The target is the Halobacterial output domain-containing protein of Halococcoides cellulosivorans.

Target sequence: MAPSTAVVETVAYATDRDPTTLDPLYEAIDPDALDRLIRSSADRSAEAVVRFSYLDCTITVRADGTVVVDR

Starting antibody, its heavy chain (HC) and light chain (LC) each numbered sequentially: VH: EVKLEESGGGLVQPGGSMKLSCVASRFILLLMTINWVRQSPEKGLEWVAQIRTAARDSATHYAESVKGRFTISRDDSKSSVYLQMNNLRAEDTGIYYCTGQAPRNWGQGTLVTVSA VL: DIVMTQAAPSVPVTPGESVSISCRSSKSVVDSNGYIRLYWFLQRPGQSPQLLIYRASNRASGVPDRFSGSGSGTAFTLRISRVEAEDVGVYYCMQSLDLPLTFGAGTKLELK

Backbone model:
């Protein structure tokens, strides 16, 4: 699952909403940029953590693809 | 949220040069397309230039009115985007804003005045 | 270039009234995925623009529910019910379908 898709699905779950009704992620960030960043992190020694706002949530994405949603 | 802050504006004579900066106070600039938009009484809000993310090869786009004179660039390590403005004209006078993705977030603006 | 037209340069209003602000685009602003790339901004005196409505009808975070957007295709409306003093400023529509991004000339909301 692409990290950008995982973000949308995790937010949908956290907010008890249908993922197909959520705003597109590109309204907040470039989804291709997120996907490339996380895919490229698999070979790095340093953990990459990215934080941004989406749908009034603070989203954290870790180098291993883990998505954390803070409301 | 992304917090954007423009700087570098001021008074300049026609034909002169000026470089504007836009600094993000948050960590996410590397995931964002950034636009410059200017505002003047004569033309209202006018899009000027755009720079895409590194994932999109930092591709740049310019309004026809500034093409060849203005250059947008980014330095993601400094969370900064720049607008180099050359051969300035009176018509370039206005408040210059940097905007975030889609463009949802706007800085406070920096005033550029091109006057003899 | 897609031309955005706001026919009314200003709208006088008494607090508590409801008002509508219109915007027309010179061509459809609907993308190939069906998303309406139409946005509304408020610029209060001395401030930068702030997003009110994205994709024609969705309120941005922190925007009161007395603001609503509607329309499709080339004709769009921003409605403000029960206008308050803090709503004074200039309202702009914008399209993000094509570059250059283009804005309407603005509609100034003024208290009577």
């Amino acid at each position: 699952m692409a990290p950008s898709t995982a973000v949308v699905e995790t937010v949908a779950y956290a907010t008890d909403r249908d993922p197909t009704t959520l705003d597109p992620l590109y309204e907040a960030i470039d989804p291709d940029a997120l996907d490339r960043l996380i895919r490229s992190s698999a070979d790095r020694s340093a953990e990459a953590v990215v934080r941004f706002s989406y749908l009034d949530c603070t989203i954290t994405v870790r180098a291993d693809g883990t998505v954390v949603v803070d409301r | 949220e992304v917090k954007l802050e423009e700087s570098g504006g001021g008074l300049v004579q026609p034909g002169g040069s000026m470089k504007l900066s836009c600094v993000a106070s948050r960590f996410i600039l590397l995931l964002m397309t950034i636009n410059w938009v200017r505002q003047s009484p004569e033309k209202g809000l006018e899009w000027v230039a755009q720079i895409r993310t590194a994932a999109r090869d930092s591709a740049t786009h310019y309004a026809e009115s500034v093409k060849g004179r203005f250059t947008i660039s980014r330095d993601d390590s400094k969370s900064s985007v720049y607008l180099q403005m050359n051969n300035l004209r009176a018509e370039d006078t206005g408040i210059y804003y940097c905007t975030g993705q889609a463009p949802r977030n706007w800085g406070q603006g920096t005033l550029v005045t091109v006057s003899a | 270039d897609i031309v955005m037209t706001q026919a009314a340069p200003s709208v006088p209003v008494t607090p508590g009234e409801s008002v509508s602000i219109s915007c027309r685009s010179s061509k459809s602003v609907v993308d190939s995925n069906g998303y309406i790339r139409l946005y509304w901004f408020l610029q209060r005196p001395g401030q930068s623009p702030q997003l009110l409505i994205y994709r024609a009808s969705n309120r941005a975070s922190g925007v009161p529910d007395r603001f609503s957007g509607s329309g499709s295709g080339t004709a769009f409306t921003l409605r403000i019910s029960r206008v308050e003093a803090e709503d004074v400023g200039v309202y702009y529509c914008m399209q993000s379908l094509d570059l250059p991004l283009t804005f309407g000339a603005g509609t100034k909301l003024e208290l009577k």

All structures and effects described here come from computer predictions judged at the interface, not from measurements.

LC Ile36, in CDR-L1, has no stable contact with the target. What does the swap Ile36→Thr do?

Result: Predicted affinity is essentially unchanged, so the starting design remains the reference for comparison. Threonine makes no lasting contact either.

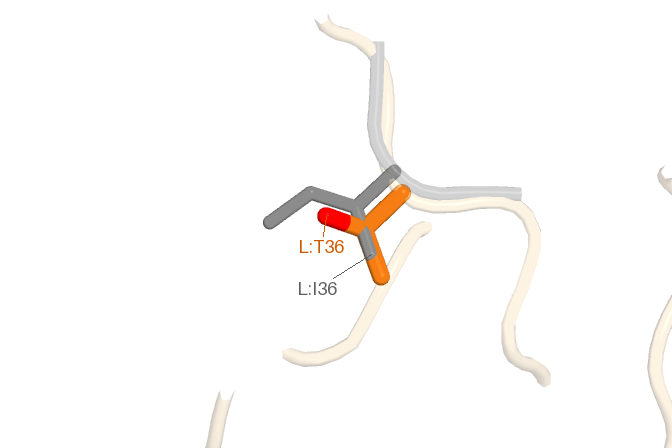
LC Ile36→Thr, old side chain gray and new orange, with no target residue (blue in other close-ups) near enough to draw. Dashes in these pictures mark polar contacts in a single prediction; the text goes by what most predictions agree on, which may be fewer bonds.

LC Asn58, in CDR-L2, grazes target Asp23. How does Asn58→Phe fare?

Result: The design is level with the reference in predicted affinity and is set aside. The ring finds no steady partner, and LC Arg55 loses its salt bridge to target Glu27 at no evident cost.

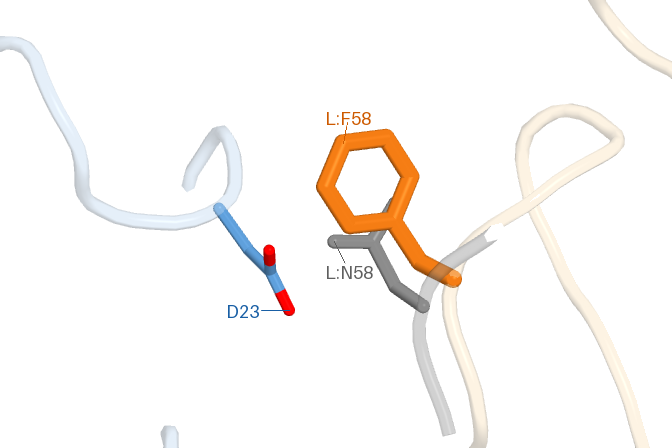
LC Asn58→Phe beside target Asp23.

HC Thr53 hydrogen-bonds to target Asp30 and touches Ala33, while LC Tyr54 and Ser61 hydrogen-bond to target Asp23 and Asp56, respectively. What follows from combining HC Thr53→Ser, LC Tyr54→Trp and LC Ser61→Tyr?

Result: Predicted affinity is far lower, and the swaps are dropped. The antibody cannot be placed reliably on the target, and no single swap can be blamed.

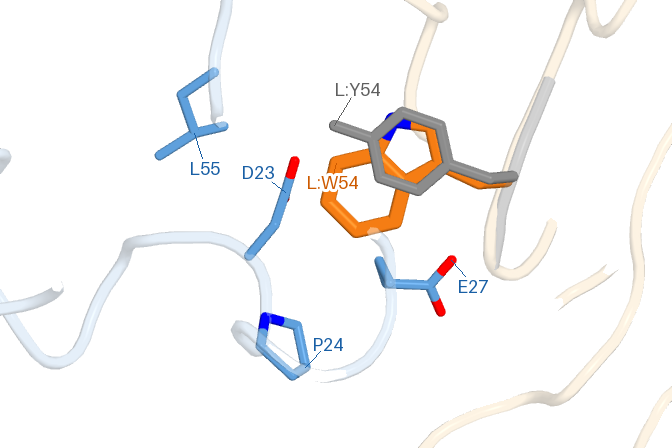
LC Tyr54→Trp overlaid on the earlier pose, with target Asp23, Pro24, Glu27 and Leu55.

What about LC Ser61→Thr alone, at the CDR-L2 hydrogen bond to target Asp56?

Result: Predicted affinity holds steady, and the reference stands. Threonine keeps the bond and rests against Asp56, suggesting that either small hydroxyl side chain serves.

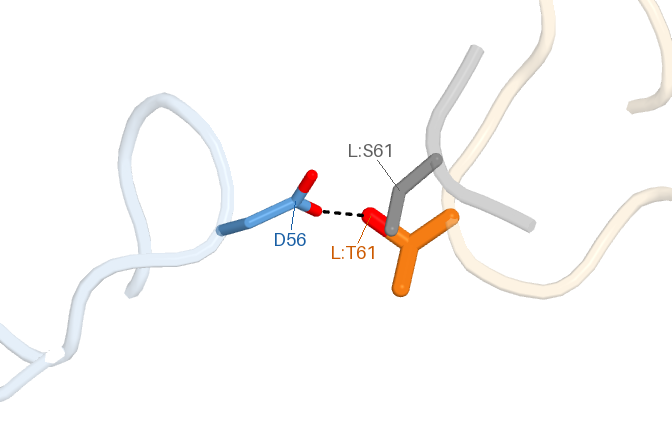
LC Ser61→Thr beside target Asp56.

HC Leu31, in CDR-H1, nestles among target Ile29, Ala33, Leu34, Val50 and Phe52, with a backbone hydrogen bond to Asp30. LC Asp31 skims target Tyr26, and LC Tyr54 bonds to target Asp23. What happens with HC Leu31→Gly, LC Asp31→Gly and LC Tyr54→Asp?

Result: The design has much lower predicted affinity, yields no trustworthy pose and is discarded. Emptying a hydrophobic patch and setting an acid beside Asp23 are both plausible causes.

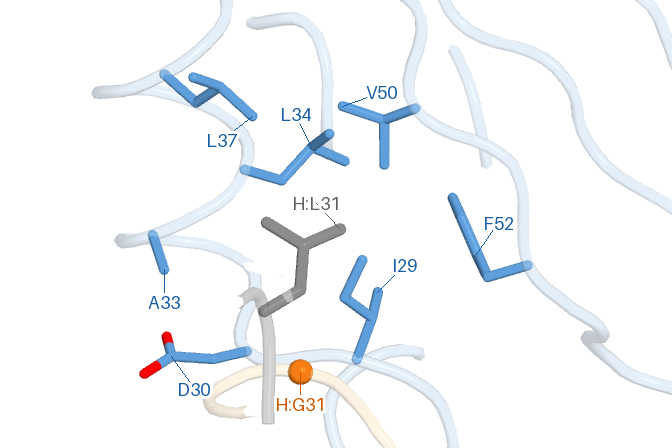
HC Leu31→Gly with target Ile29, Asp30, Ala33, Leu34, Leu37, Val50 and Phe52.

LC Ser96, in CDR-L3, makes no lasting target contact. What is the effect of Ser96→Thr?

Result: Predicted affinity is higher, and this design becomes the reference. Threonine also stays off the target. HC Phe27 gains contact with target Arg51, Phe52 and Ser53, but a similar shift accompanied LC Ile36→Thr without benefit, so the contacts leave the gain unexplained.

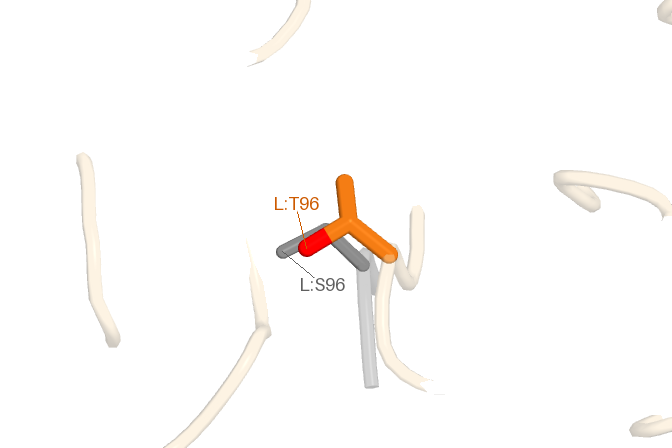
LC Ser96→Thr, with no target residue near enough to draw.

HC Phe27, in CDR-H1, now lies against target Arg51, Phe52, Ser53 and Thr58. How does Phe27→Trp compare?

Result: Predicted affinity is lower, so the swap is not kept. Tryptophan only brushes target Val49 and Val50, apparently giving up the old site without settling into another.

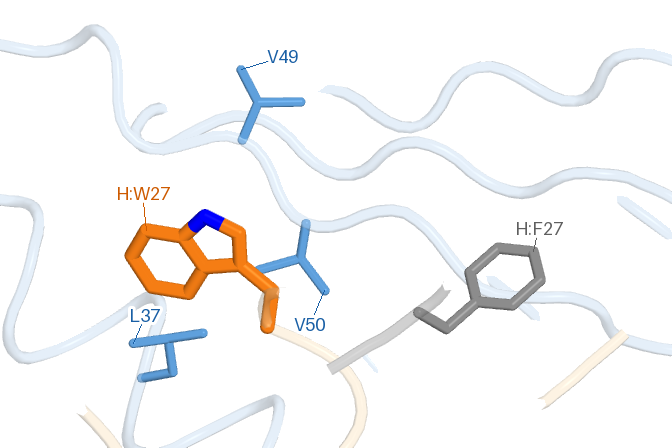
HC Phe27→Trp near target Leu37, Val49 and Val50, with the old binder overlaid on the new pose.

HC Met32 grazes target Ala28, and HC Ala55 touches target Ala33 and Arg36, hydrogen-bonding to the latter through its backbone. What if HC Met32→Leu and Ala55→Val accompany HC Phe27→Trp?

Result: This combination has higher predicted affinity and is the new reference. Trp27 settles against target Leu37, Glu47 and Ala48, Leu32 meets target Ile29, and Val55 covers target Asp32, Ala33 and Arg36 without the backbone bond. Since tryptophan alone was unfavorable, one or both companions probably help seat it or add useful packing themselves.

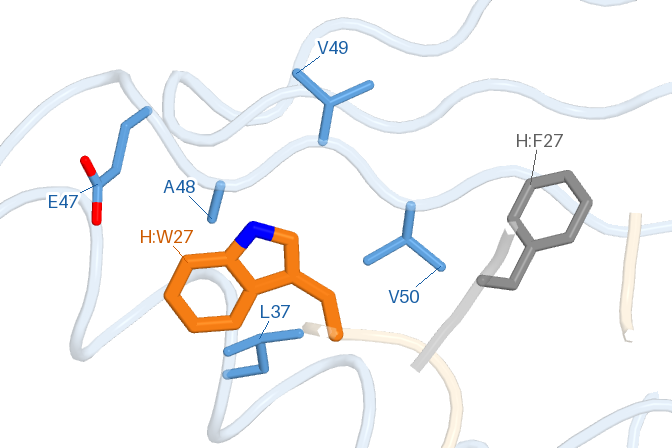
HC Phe27→Trp with target Leu37, Glu47, Ala48, Val49 and Val50, the old binder overlaid on the new pose.

HC Leu32 rests against target Ile29. What does Leu32→Ser do?

Result: Predicted affinity is much lower, and leucine stays. Serine hardly reaches target Ala28 and Ile29, and is probably too short and polar for this greasy surface.

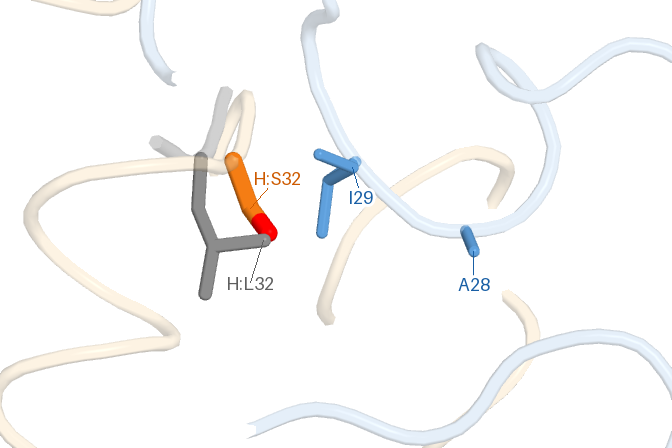
HC Leu32→Ser near target Ala28 and Ile29.

HC Gln101, in CDR-H3, hydrogen-bonds to the backbone of target Tyr26 and touches Ala28 and Ile29. HC Ala54 and LC Asn58 just brush target Arg36 and Asp23, respectively. How do HC Ala54→Asp, HC Gln101→Arg and LC Asn58→Ser fare together?

Result: They give far lower predicted affinity and no dependable pose, and are dropped. Replacing the closely fitted glutamine with a longer, charged residue is a likely cause, though it is not isolated.

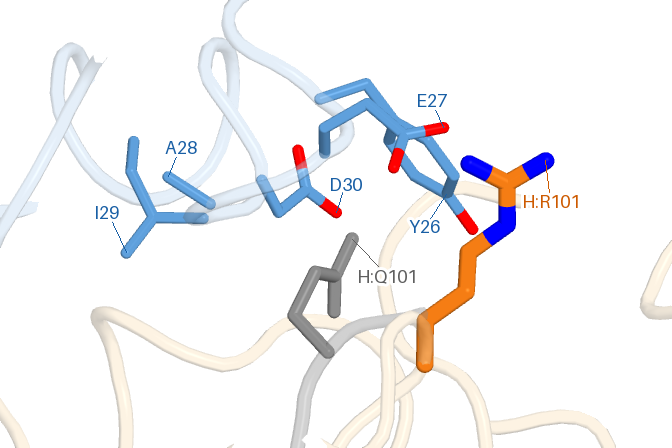
HC Gln101→Arg overlaid on the earlier pose, with target Tyr26, Glu27, Ala28, Ile29 and Asp30.

LC Arg55, in CDR-L2, forms a salt bridge with target Asp23 and touches Glu27. What comes of Arg55→Tyr?

Result: Predicted affinity is higher, making this the reference. Tyrosine lies against target Pro24 and Glu27 and hydrogen-bonds to Glu27, while HC Arg52 gains a hydrogen bond to target Tyr26. A ring against proline, with a hydroxyl for the acid, seems to outweigh the lost charge pair.

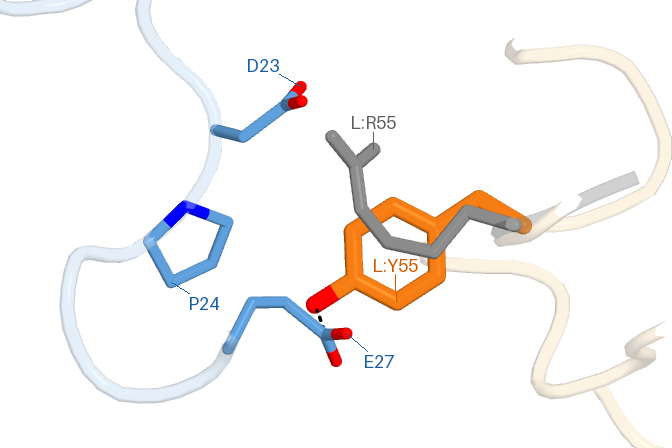
LC Arg55→Tyr with target Asp23, Pro24 and Glu27.

HC Trp27 now spans target Leu37 and Glu47 through Val50, HC Val55 covers target Asp32, Ala33 and Arg36, and LC Tyr55 engages target Pro24 and Glu27. What happens with HC Trp27→Phe, HC Val55→Ala and LC Tyr55→Arg?

Result: Restoring these original residues leaves predicted affinity far lower, so the reference stands. Phe27 returns to target Arg51 and Phe52, Ala55 regains its backbone bond, and Arg55 pairs with target Asp23 and Glu27. Those polar links apparently cannot replace the larger nonpolar surfaces, though each swap's share is unknown.

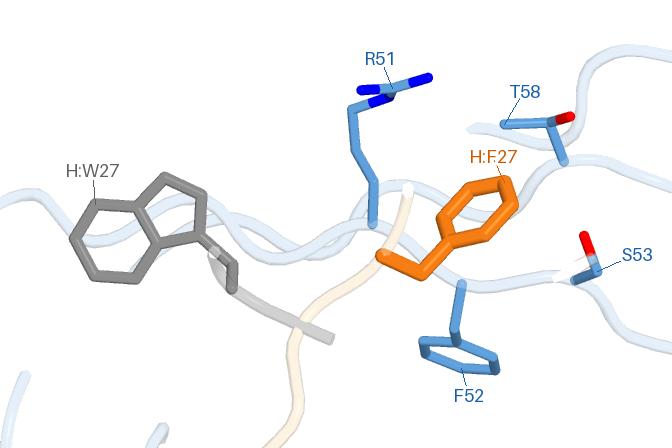
HC Trp27→Phe with target Arg51, Phe52, Ser53 and Thr58, the old binder overlaid on the new pose.

HC Ile28 touches target Phe52, HC Arg56 forms salt bridges with target Asp30 and Asp32, and LC framework residue Tyr54 leans on and bonds to target Asp23. What do HC Ile28→Leu, HC Arg56→Asn and LC Tyr54→His do?

Result: The design has lower predicted affinity and is not kept. Leu28 shifts to target Val50, Asn56 only hydrogen-bonds to Asp30, and His54 keeps the Asp23 bond without the packing. Losing the positive charge at HC position 56 may matter, but any of the swaps could contribute.

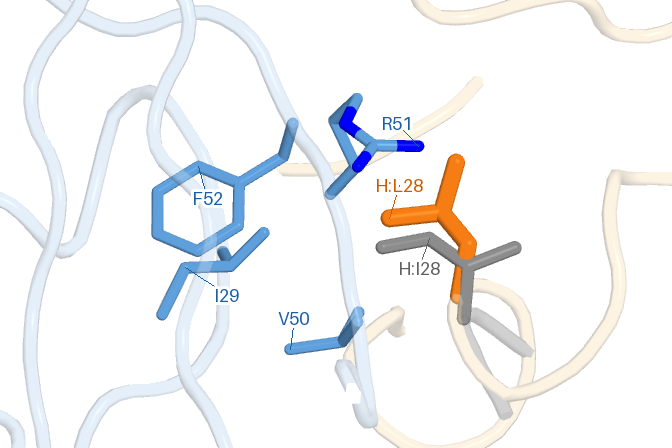
HC Ile28→Leu with target Ile29, Val50, Arg51 and Phe52.

HC Thr53, in CDR-H2, hydrogen-bonds to target Asp30 and fits against Asp30 and Ala33. How does Thr53→Ser fare alone?

Result: Predicted affinity is much lower, and threonine stays. Serine keeps the hydrogen bond but loses the packing, which points to threonine's methyl group as important. This swap may also have contributed to the drop in the earlier design containing it.

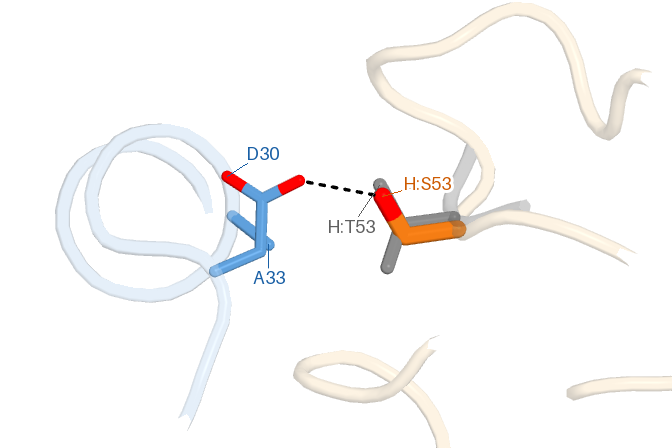
HC Thr53→Ser with target Asp30 and Ala33.

HC Val55, in CDR-H2, sits against the target helix at Asp32, Ala33 and Arg36. What is the effect of Val55→Leu?

Result: Lower predicted affinity leaves valine in place. Leucine touches the same residues, while HC Gln101 loses packing against target Tyr26. The longer side chain may nudge the antibody out of its close fit.

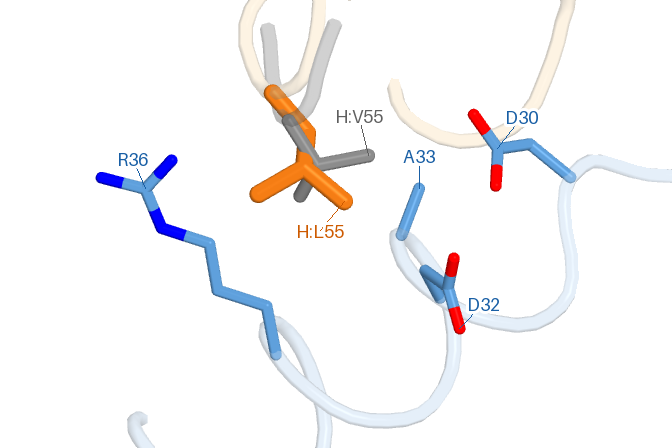
HC Val55→Leu with target Asp30, Asp32, Ala33 and Arg36.

HC Arg52, in CDR-H2, hydrogen-bonds to target Tyr26. What does Arg52→Lys do?

Result: Predicted affinity is about the same, and the reference is retained. Lysine merely grazes Tyr26, so that bond appears to contribute little.

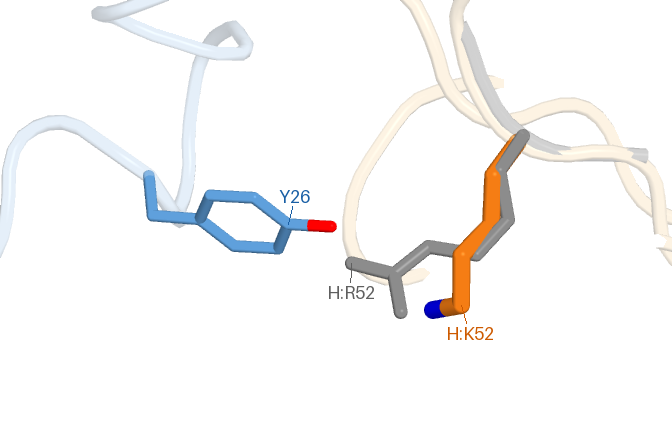
HC Arg52→Lys beside target Tyr26.

HC Trp27 lies across target Leu37, Glu47, Ala48, Val49 and Val50. How does Trp27→Arg compare?

Result: Predicted affinity is lower, and tryptophan stays. Arginine only skims Leu37, Val49 and Val50 and forms no salt bridge with Glu47. A flexible, charged chain probably covers this largely nonpolar patch less well than a seated ring.

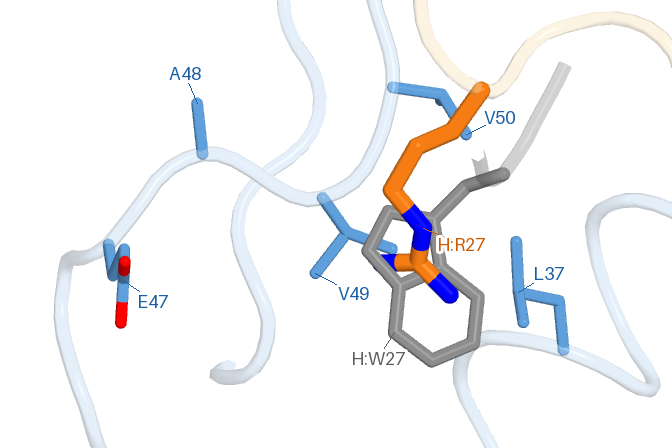
HC Trp27→Arg with target Leu37, Glu47, Ala48, Val49 and Val50.

The best design overall carries HC Phe27→Trp, Met32→Leu and Ala55→Val with LC Arg55→Tyr and Ser96→Thr. Its predicted affinity is far higher than the starting antibody's, and its interface is modelled with confidence.

Final sequence: VH: EVKLEESGGGLVQPGGSMKLSCVASRWILLLLTINWVRQSPEKGLEWVAQIRTAVRDSATHYAESVKGRFTISRDDSKSSVYLQMNNLRAEDTGIYYCTGQAPRNWGQGTLVTVSA VL: DIVMTQAAPSVPVTPGESVSISCRSSKSVVDSNGYIRLYWFLQRPGQSPQLLIYYASNRASGVPDRFSGSGSGTAFTLRISRVEAEDVGVYYCMQTLDLPLTFGAGTKLELK

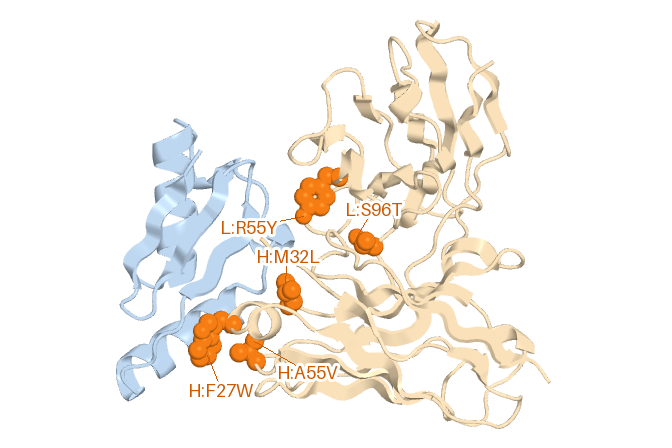
The final complex, target pale blue and binder pale orange, with side chains that differ from the start as orange spheres.

The predictions favor hydrophobic CDR-H1 side chains over the target surface formed by Ile29, Ala33, Leu34, Leu37, Val50 and Phe52. HC Leu31 sits at its center, with Ile28 and Leu32 alongside, and HC Trp27 extends the coverage in designs that also carry Leu32 and Val55. Around target Asp30 to Arg36, they favor compact, branched residues at HC Thr53 and Val55, with HC Arg56 facing the aspartates.

At target Asp23 through Glu27, the favored design pairs packing with hydrogen bonds, using LC Tyr54, LC Tyr55 and HC Gln101. Support for HC Ile28, Leu31, Arg56 and Gln101 and for LC Tyr54 comes only from contacts and combined swaps. LC Thr96 is favored without touching the target, and either serine or threonine suits LC position 61.

The predictions argue against serine at HC position 32 or 53, leucine at HC position 55 and arginine at HC position 27, and against choosing a salt bridge over a well-fitted ring just because this target is acidic.